Designing a minibinder for a helix-turn-helix transcriptional regulator

The target is a helix-turn-helix transcriptional regulator. Its binding site is a mostly helical surface where aliphatic and aromatic side chains lie among polar and charged ones.

Target sequence: MSYTEEQIIETIPIARPVLEQIAHKWSILILTFLCEEPKRFNALRRRLDGITQKALTEALRRLERNGLVERHVTTTSPIAVVYSITPLGRTLREPFQALYAWAIEHQAELARAQRRFDENDPSALADSDDEARPLAAASARG

Starting minibinder, 63 residues long: MSELMQQFILAAYRGDADEAIRAAQEMERDGTADQEDKDNIWILVHLFLSEEQGKRFREAMAQ

Predicted structure:
């Protein structure tokens, strides 16, 4: 690890809320499509098969609040609301690329871990282990 | 995951736009891409192909 302890400690309170906002399923797709060109709400919704109007509204609000997307009202007729990616939003391409590259490069190990977990299902292990299922207890606490 | 989707993922990661286009078009003709595959196709084009290559990809898929 090349980061100092101070850098690590100072980063989490500032970064975590932002990372949670941009990690939503729709955020990367919205930014992907707005990199192509600015789009009206319904044009964007048509590209995002399966998204509800409420979910798109909320996702766009989060992206706008974080300075990643801008909302514009055209000054010429017909008047329309158009969304565009900001220069700050464009900077997210590299971090997302790195995350996807990591997942691709580790695909075999990730798949192996998933198979190992599935073969050792906690509910099956709980039957042999005398303890209550940990997942149910964790959910009750969460 | 289909063989075509695997071929697409590798092509995009390597920056091979011609192969990415072929695999994506074949998936479209065969109907083998589910919605998650379609979403990932666009994300990977955006992330791993250059701006010029992405434009070529979009043009090819619009044909």
């Amino acid at each position: 690890m090349s980061y100092t302890e101070e850098q690590i400690i100072e980063t989490i309170p500032i970064a975590r809320p932002v990372l949670e906002q941009i990690a939503h399923k729709w955020s990367i797709l919205i930014l992907t499509f707005l990199c192509e060109e600015p789009k009206r709400f319904n044009a964007l919704r048509r590209r995002l098969d399966g998204i509800t109007q409420k979910a798109l509204t909320e996702a766009l609000r989060r992206l706008e609040r974080n300075g990643l997307v801008e909302r514009h009202v055209t000054t010429t007729s017909p008047i329309a609301v158009v969304y565009s990616i900001t220069p700050l939003g464009r900077t997210l391409r590299e971090p997302f690329q790195a995350l996807y590259a990591w997942a691709i490069e580790h695909q075999a190990e990730l798949a192996r871990a998933q198979r190992r977990f599935d073969e050792n299902d906690p509910s099956a292990l709980a039957d042999s282990d005398d303890e209550a299922r940990p997942l149910a207890a964790a959910s009750a606490r969460g | 995951m289909s063989e075509l989707m695997q071929q697409f993922i590798l092509a995009a990661y390597r920056g091979d736009a011609d192969e990415a286009i072929r695999a994506a078009q074949e998936m479209e003709r065969d109907g083998t891409a589910d919605q998650e595959d379609k979403d990932n196709i666009w994300i990977l084009v955006h992330l791993f192909l250059s701006e010029e290559q992405g434009k070529r990809f979009r043009e090819a898929m619009a044909q």

Every structure and outcome described here is a model's prediction, and none comes from an experiment.

At the start, the binder's third helix supplies most of the interface. Its Ile43 rests against target Ile28, Leu29 and Tyr100, while its His46, Leu47 and Phe48 cover a surface running from target Thr32 and Cys35 past Arg93 to Ile104. From the binder's first helix, Ile9 and Tyr13 also reach target Ile104.

What happens with valine in place of Ile43 and, in the loop after the binder's third helix, glutamate in place of Leu49? The variant scores far below the starting design, and the model cannot place it reliably. Valine shortens a side chain that meets target Ile28, Leu29 and Tyr100, while glutamate adds charge where the backbone hydrogen-bonds to target Arg93. Either change could be responsible.

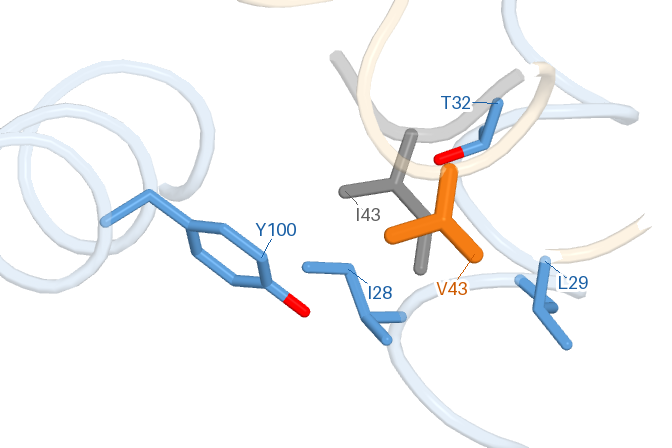
Valine (orange) in place of Ile43 (gray), overlaid on the earlier pose, with target Ile28, Leu29, Thr32 and Tyr100 in blue. In every panel, a dashed line is a polar contact in that particular model; the text counts only contacts that most of the models share.

How does the binder fare with only aspartate in place of Leu49? This is predicted to destabilize the complex greatly, leaving no dependable binding arrangement. Leucine's contact with target Arg93 is through the backbone, so lost side-chain packing is no explanation. A negative charge may instead disturb the loop that presents this bond.

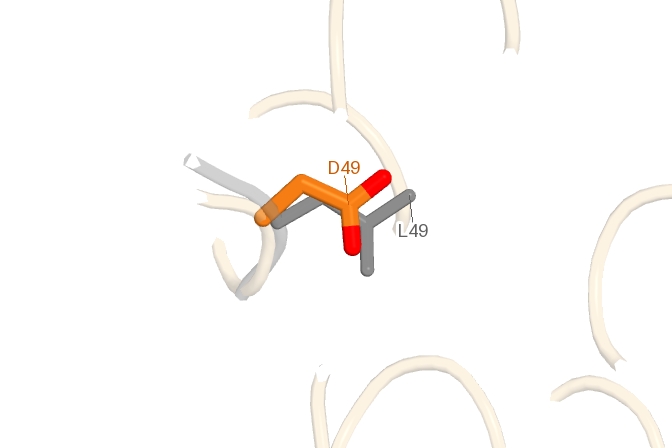
Aspartate in place of Leu49, overlaid on the earlier pose, with no target residue near enough to draw.

What about threonine in place of Leu47, on the third helix? It scores far below the start, and its position on the target is uncertain. Leucine lies against target Arg93, Phe96, Gln97 and Tyr100, with backbone hydrogen bonds to Arg93 and Gln97. Threonine is shorter, more polar and less suited to a helix, so it probably fills this space poorly.

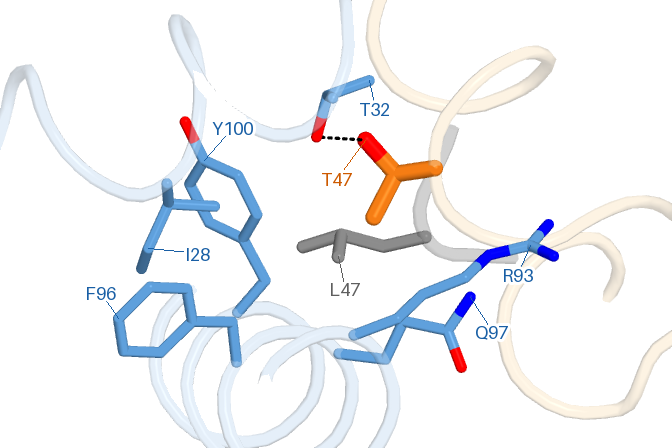
Threonine in place of Leu47, with target Arg93, Phe96, Gln97 and Tyr100.

How does tryptophan in place of Leu47 do, together with tyrosine in place of Gln35 earlier in that helix? The pair scores below the starting design. Without a reliable placement, the fate of Gln35's contact with target Asp49 is unknown. Tryptophan may be too bulky for leucine's space, though this round cannot separate the changes.

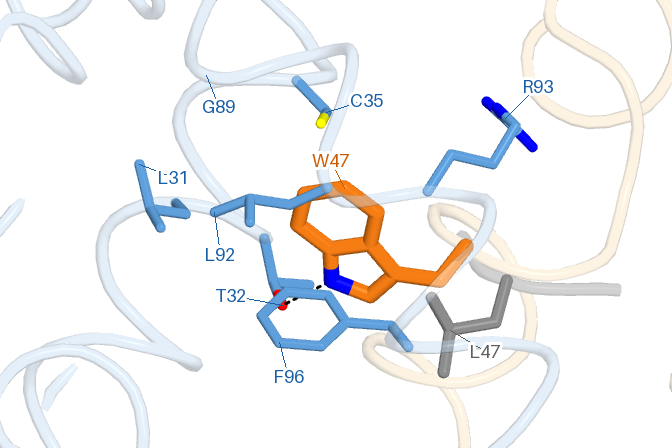
Tryptophan in place of Leu47, with target residues including Leu31, Cys35, Arg93 and Phe96.

Does phenylalanine in place of Leu49 make a difference? It scores about level with the start, which remains the best design so far. The backbone bond to target Arg93 persists, and the ring gains no contact. This loop position seems to accept another hydrophobic residue much more readily than an acidic one.

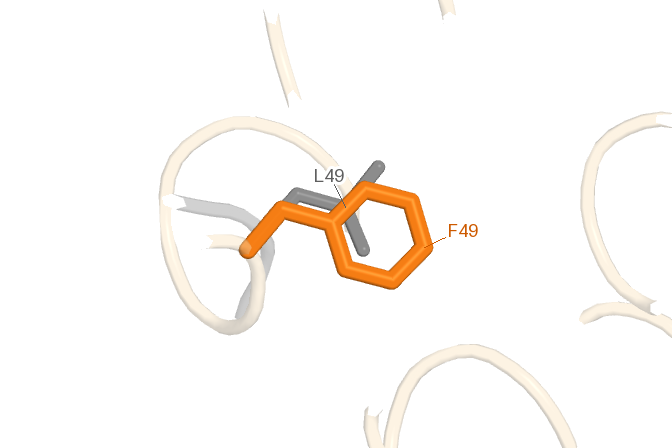
Phenylalanine in place of Leu49, with no target residue near enough to draw.

What follows from lysine in place of Tyr13 on the first helix and tryptophan in place of His46 on the third? Together they are predicted to stabilize the complex, and both are carried forward. Tryptophan keeps histidine's contacts with target Thr32, Cys35 and Arg93, including the backbone bond, and also reaches Ile28, Leu31 and Phe96. Lysine stays against target Ala101 and Ile104 but loses tyrosine's packing and hydrogen bond with Glu105. The larger ring's hydrophobic coverage is a plausible source of the gain, although neither change is tested alone here.

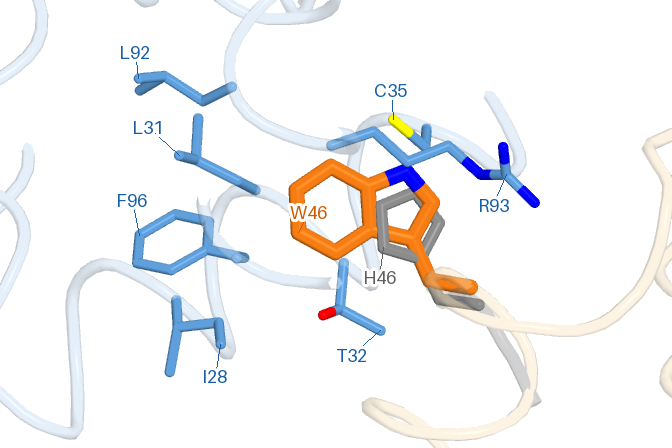
Tryptophan in place of His46, with target residues including Ile28, Leu31, Thr32, Cys35, Arg93 and Phe96.

On this new background, what do methionine in place of Ile9 and threonine in place of Leu49 do? Predicted stability is essentially unchanged, and neither is kept. On the first helix, methionine gives up isoleucine's contact with target Ile104, and Lys13 leaves target Ala101, at no evident net cost. Threonine preserves the loop's backbone bond to target Arg93.

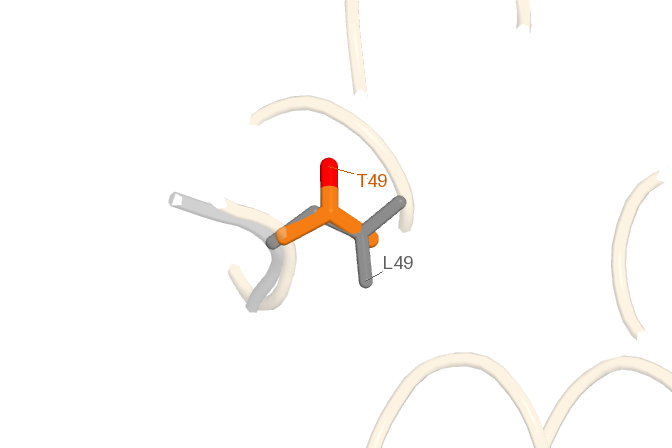
Threonine in place of Leu49, with no target residue within drawing range.

What if the binder has threonine in place of Met1, at its tip, and serine in place of Ile43? The result scores far below the best design so far, with no trustworthy placement. Met1 only grazes target Gln107, whereas Ile43 occupies a hydrophobic patch. Small, polar serine is therefore the likelier cause, though not a proven one.

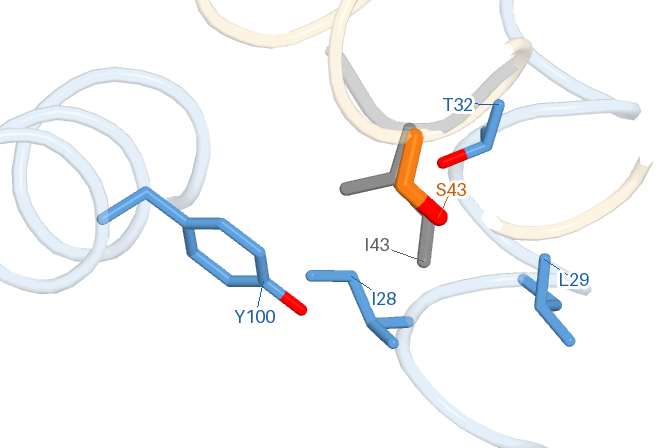
Serine in place of Ile43, overlaid on the earlier pose, with target Ile28, Leu29, Thr32 and Tyr100.

How does glutamine in place of Asn40, on the third helix, compare? It scores above the best design so far and is retained. Both amides merely brush target Tyr100, so the contacts do not explain the gain. Glutamine's greater tendency to form helices may contribute.

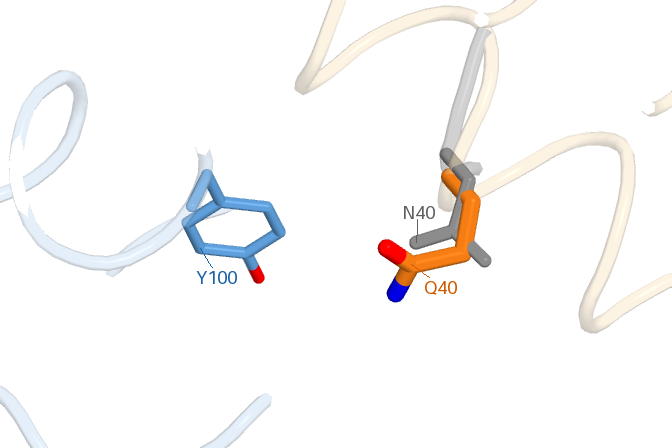
Glutamine in place of Asn40, beside target Tyr100.

What is the effect of methionine in place of Ile43? The change is predicted to destabilize the complex substantially. Methionine still meets target Ile28 and Tyr100 but loses Leu29. Hydrophobicity alone appears insufficient here, and isoleucine's compact, branched shape probably fits the patch better than a flexible, unbranched chain.

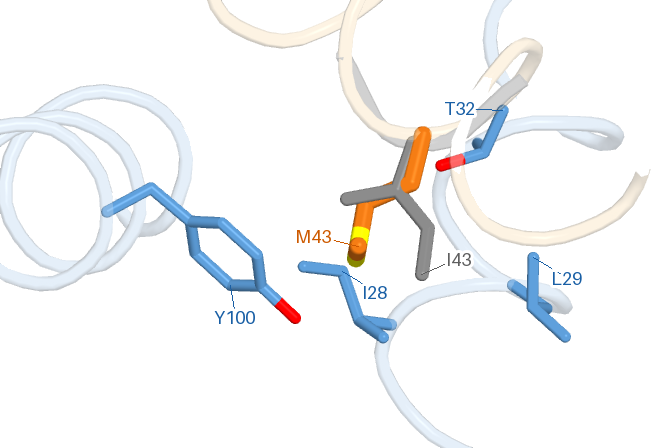
Methionine in place of Ile43, with target Ile28, Leu29, Thr32 and Tyr100.

What comes of proline in place of Met1, with arginine in place of Gly54 on the fourth helix? The combination is predicted to stabilize the complex and becomes the best design so far. Proline skims target Gln107 just as methionine does, while arginine brings a positive charge near target Arg93, which would ordinarily be unfavorable. These contacts do not account for the result. Replacing flexible glycine might steady the helix, but neither change can be credited separately.

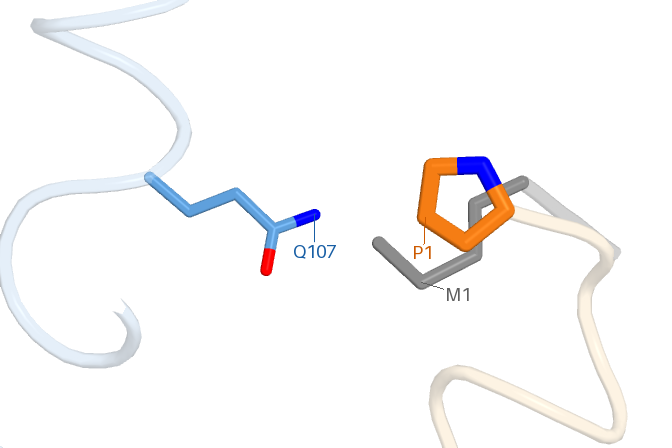
Proline in place of Met1, beside target Gln107.

How does the third helix take lysine in place of Trp46? This variant scores far below the best design so far, and the model finds no convincing way to seat it. Lysine offers a narrow, charged chain where the broad ring covers target Ile28, Leu31 and Phe96. It probably sacrifices packing, and nearby target Arg93 may repel it.

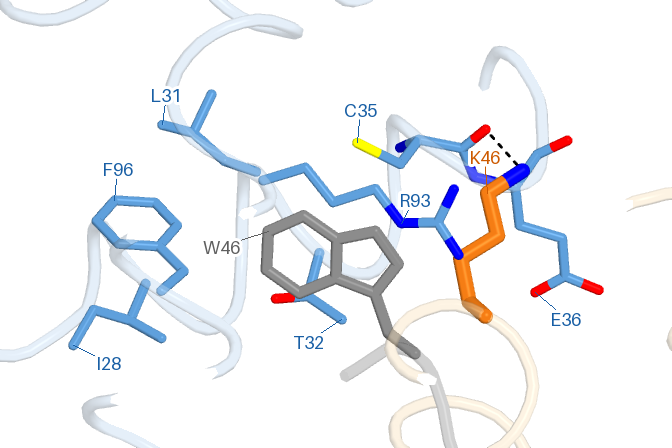
Lysine in place of Trp46, with target residues including Ile28, Leu31, Glu36, Arg93 and Phe96.

Where does threonine in place of Ile43, paired with phenylalanine in place of Leu49, leave the design? It scores far below the best design so far. Threonine keeps target Ile28 and Tyr100 but loses Leu29, while the loop's backbone bond survives. Since the same phenylalanine is neutral in an earlier round, suspicion falls on threonine, which is branched like isoleucine but smaller and polar.

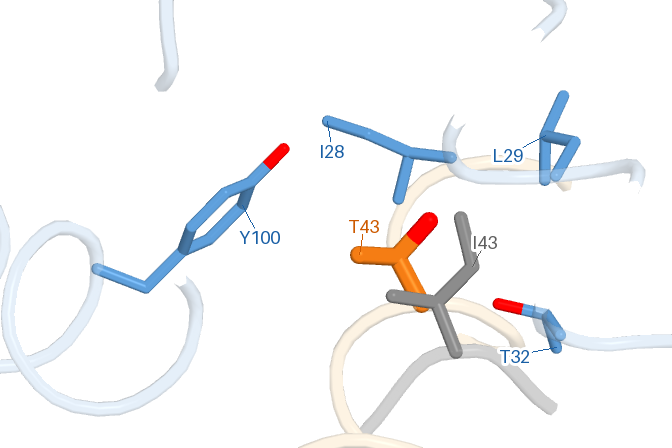
Threonine in place of Ile43, with target Ile28, Leu29, Thr32 and Tyr100.

What about a different aromatic residue, phenylalanine in place of Trp46? It is predicted to destabilize the complex strongly. Phenylalanine holds on to target Thr32, Cys35 and Arg93 but misses Ile28, Leu31 and Phe96, returning to the contacts of the original histidine. This single change supports the inference that tryptophan's fused rings matter for their reach.

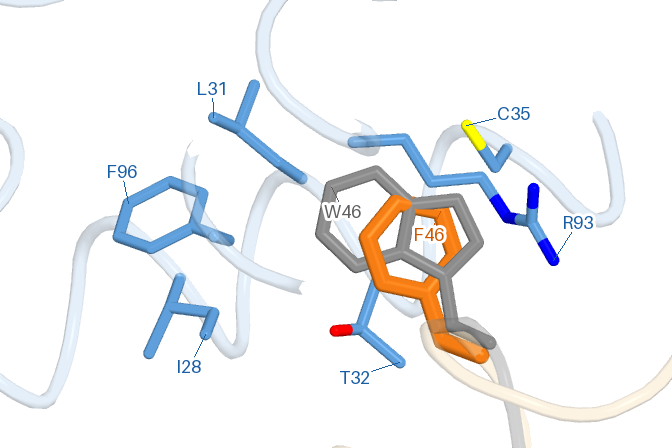
Phenylalanine in place of Trp46, with target Ile28, Leu31, Thr32, Cys35, Arg93 and Phe96.

At the end of the third helix, what happens with tryptophan in place of Phe48 and isoleucine in place of Leu49? The pair scores far below the best design so far. Tryptophan retains target Tyr100 and Ile104 but loses Gln97 and Ala101, while isoleucine keeps the loop's backbone bond. Binder Gln40 gains a hydrogen bond to target Tyr100, and binder Leu44 settles against that ring, but binder Ile9 and Lys13 lose their packing on the target. The bulkier tryptophan may be levering the first helix away.

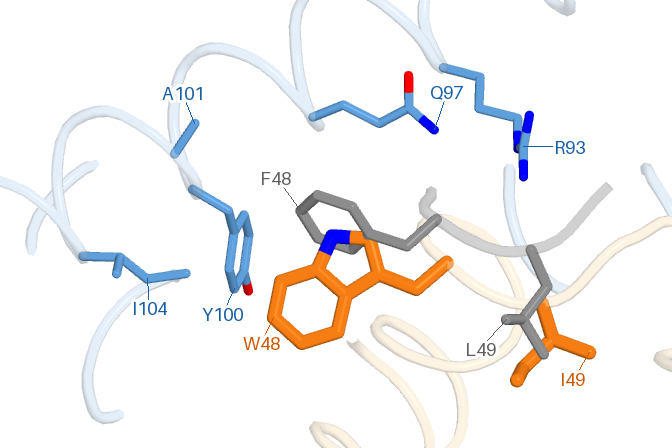
Tryptophan in place of Phe48 and isoleucine in place of Leu49, with target Arg93, Gln97, Tyr100, Ala101 and Ile104.

How do isoleucine in place of Pro1 and serine in place of Gln40 perform? They are predicted to destabilize the complex. The faint contacts with target Gln107 and Tyr100, respectively, both disappear. Such light touches are a thin explanation, and serine's weaker preference for helices may also play a part.

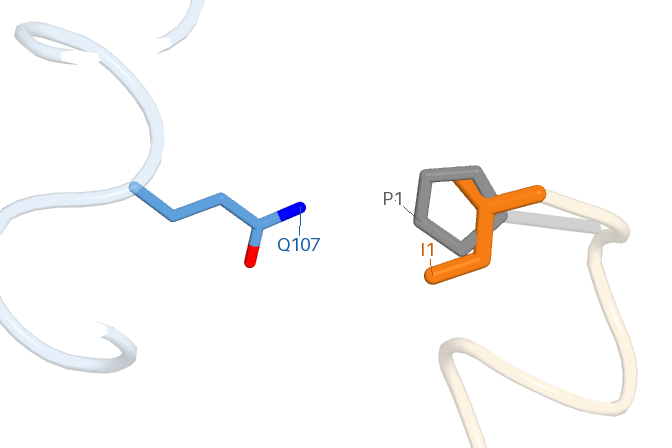
Isoleucine in place of Pro1, with target Gln107.

What results from valine in place of Lys13 and, on the third helix, asparagine in place of Asp39? The design scores far below the best so far. Asparagine maintains the contact with target Leu29, but valine loses target Ala101 and scarcely reaches Ile104. Binder Ile9 and Phe48 also leave target Ile104, and Phe48 leaves Ala101, although binder Leu44 gains target Tyr100. Valine may be too short to support this edge, but removing aspartate's charge could matter too.

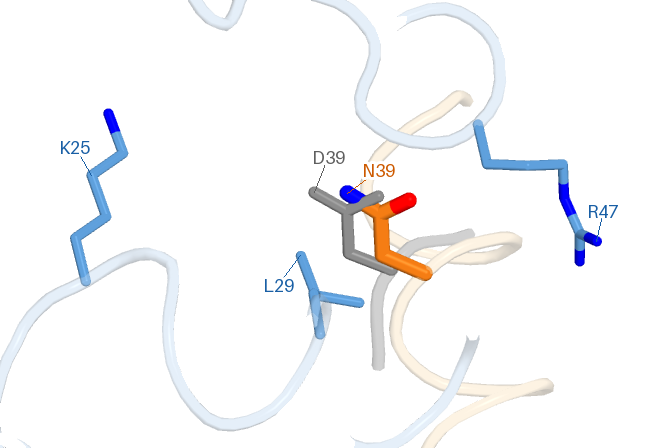
Asparagine in place of Asp39, with target Lys25, Leu29 and Arg47.

Within the first helix, what do glutamate in place of Gln6 and threonine in place of Ile9 bring? This round scores below the best design so far. Glutamate loses a glancing contact with target Gln107, while threonine still lies against target Ile104. Added charge or polarity may be unwelcome at this edge, but the contacts do not settle the cause.

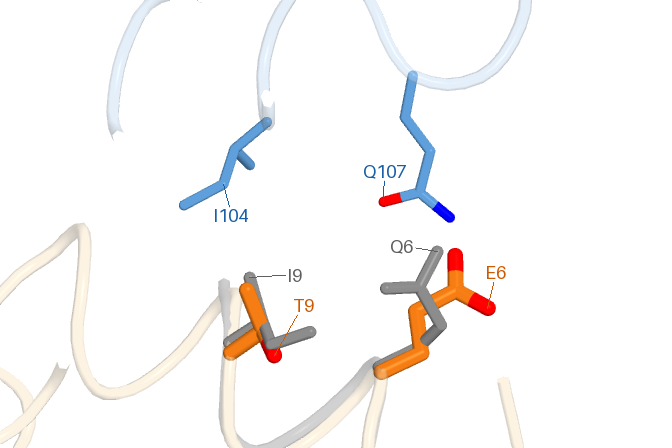
Threonine in place of Ile9 and glutamate in place of Gln6, with target Ile104 and Gln107.

The best design overall carries Pro1, Lys13, Gln40, Trp46 and Arg54. It scores far above the start, and its interface is predicted with confidence.

Final sequence: PSELMQQFILAAKRGDADEAIRAAQEMERDGTADQEDKDQIWILVWLFLSEEQRKRFREAMAQ

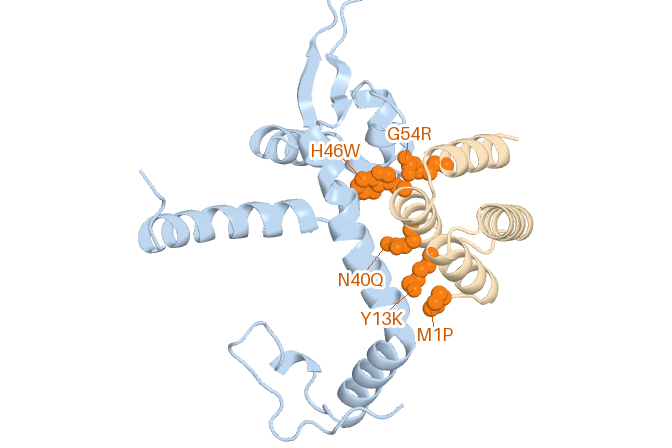
The final complex, with the target pale blue, the binder pale orange and the side chains that differ from the start as orange spheres.

For this target, the predictions favor a helix bearing closely fitted hydrophobic side chains. Binder position 43 prefers isoleucine, spanning target Ile28, Leu29 and Tyr100. Position 46 prefers tryptophan, which reaches target Ile28, Leu31 and Phe96. Leucine at 47 and, on less direct evidence, phenylalanine at 48 suit the target helix from Arg93 to Ile104. Backbone hydrogen bonds from binder positions 46, 47 and 49 to target Arg93 accompany this core.

Around it, the favored design keeps binder Ile9 and Lys13 against target Ile104, binder Trp42 against target Phe33, and glutamine at position 40. Binder Pro1 and Arg54 are supported only as a pair. Position 49 appears to tolerate uncharged residues as different as phenylalanine and threonine. The predictions argue against an acidic residue there, smaller or unbranched replacements at 43, a smaller ring or lysine at 46, and threonine at 47. More tentatively, they also discourage extra bulk at 47 or 48.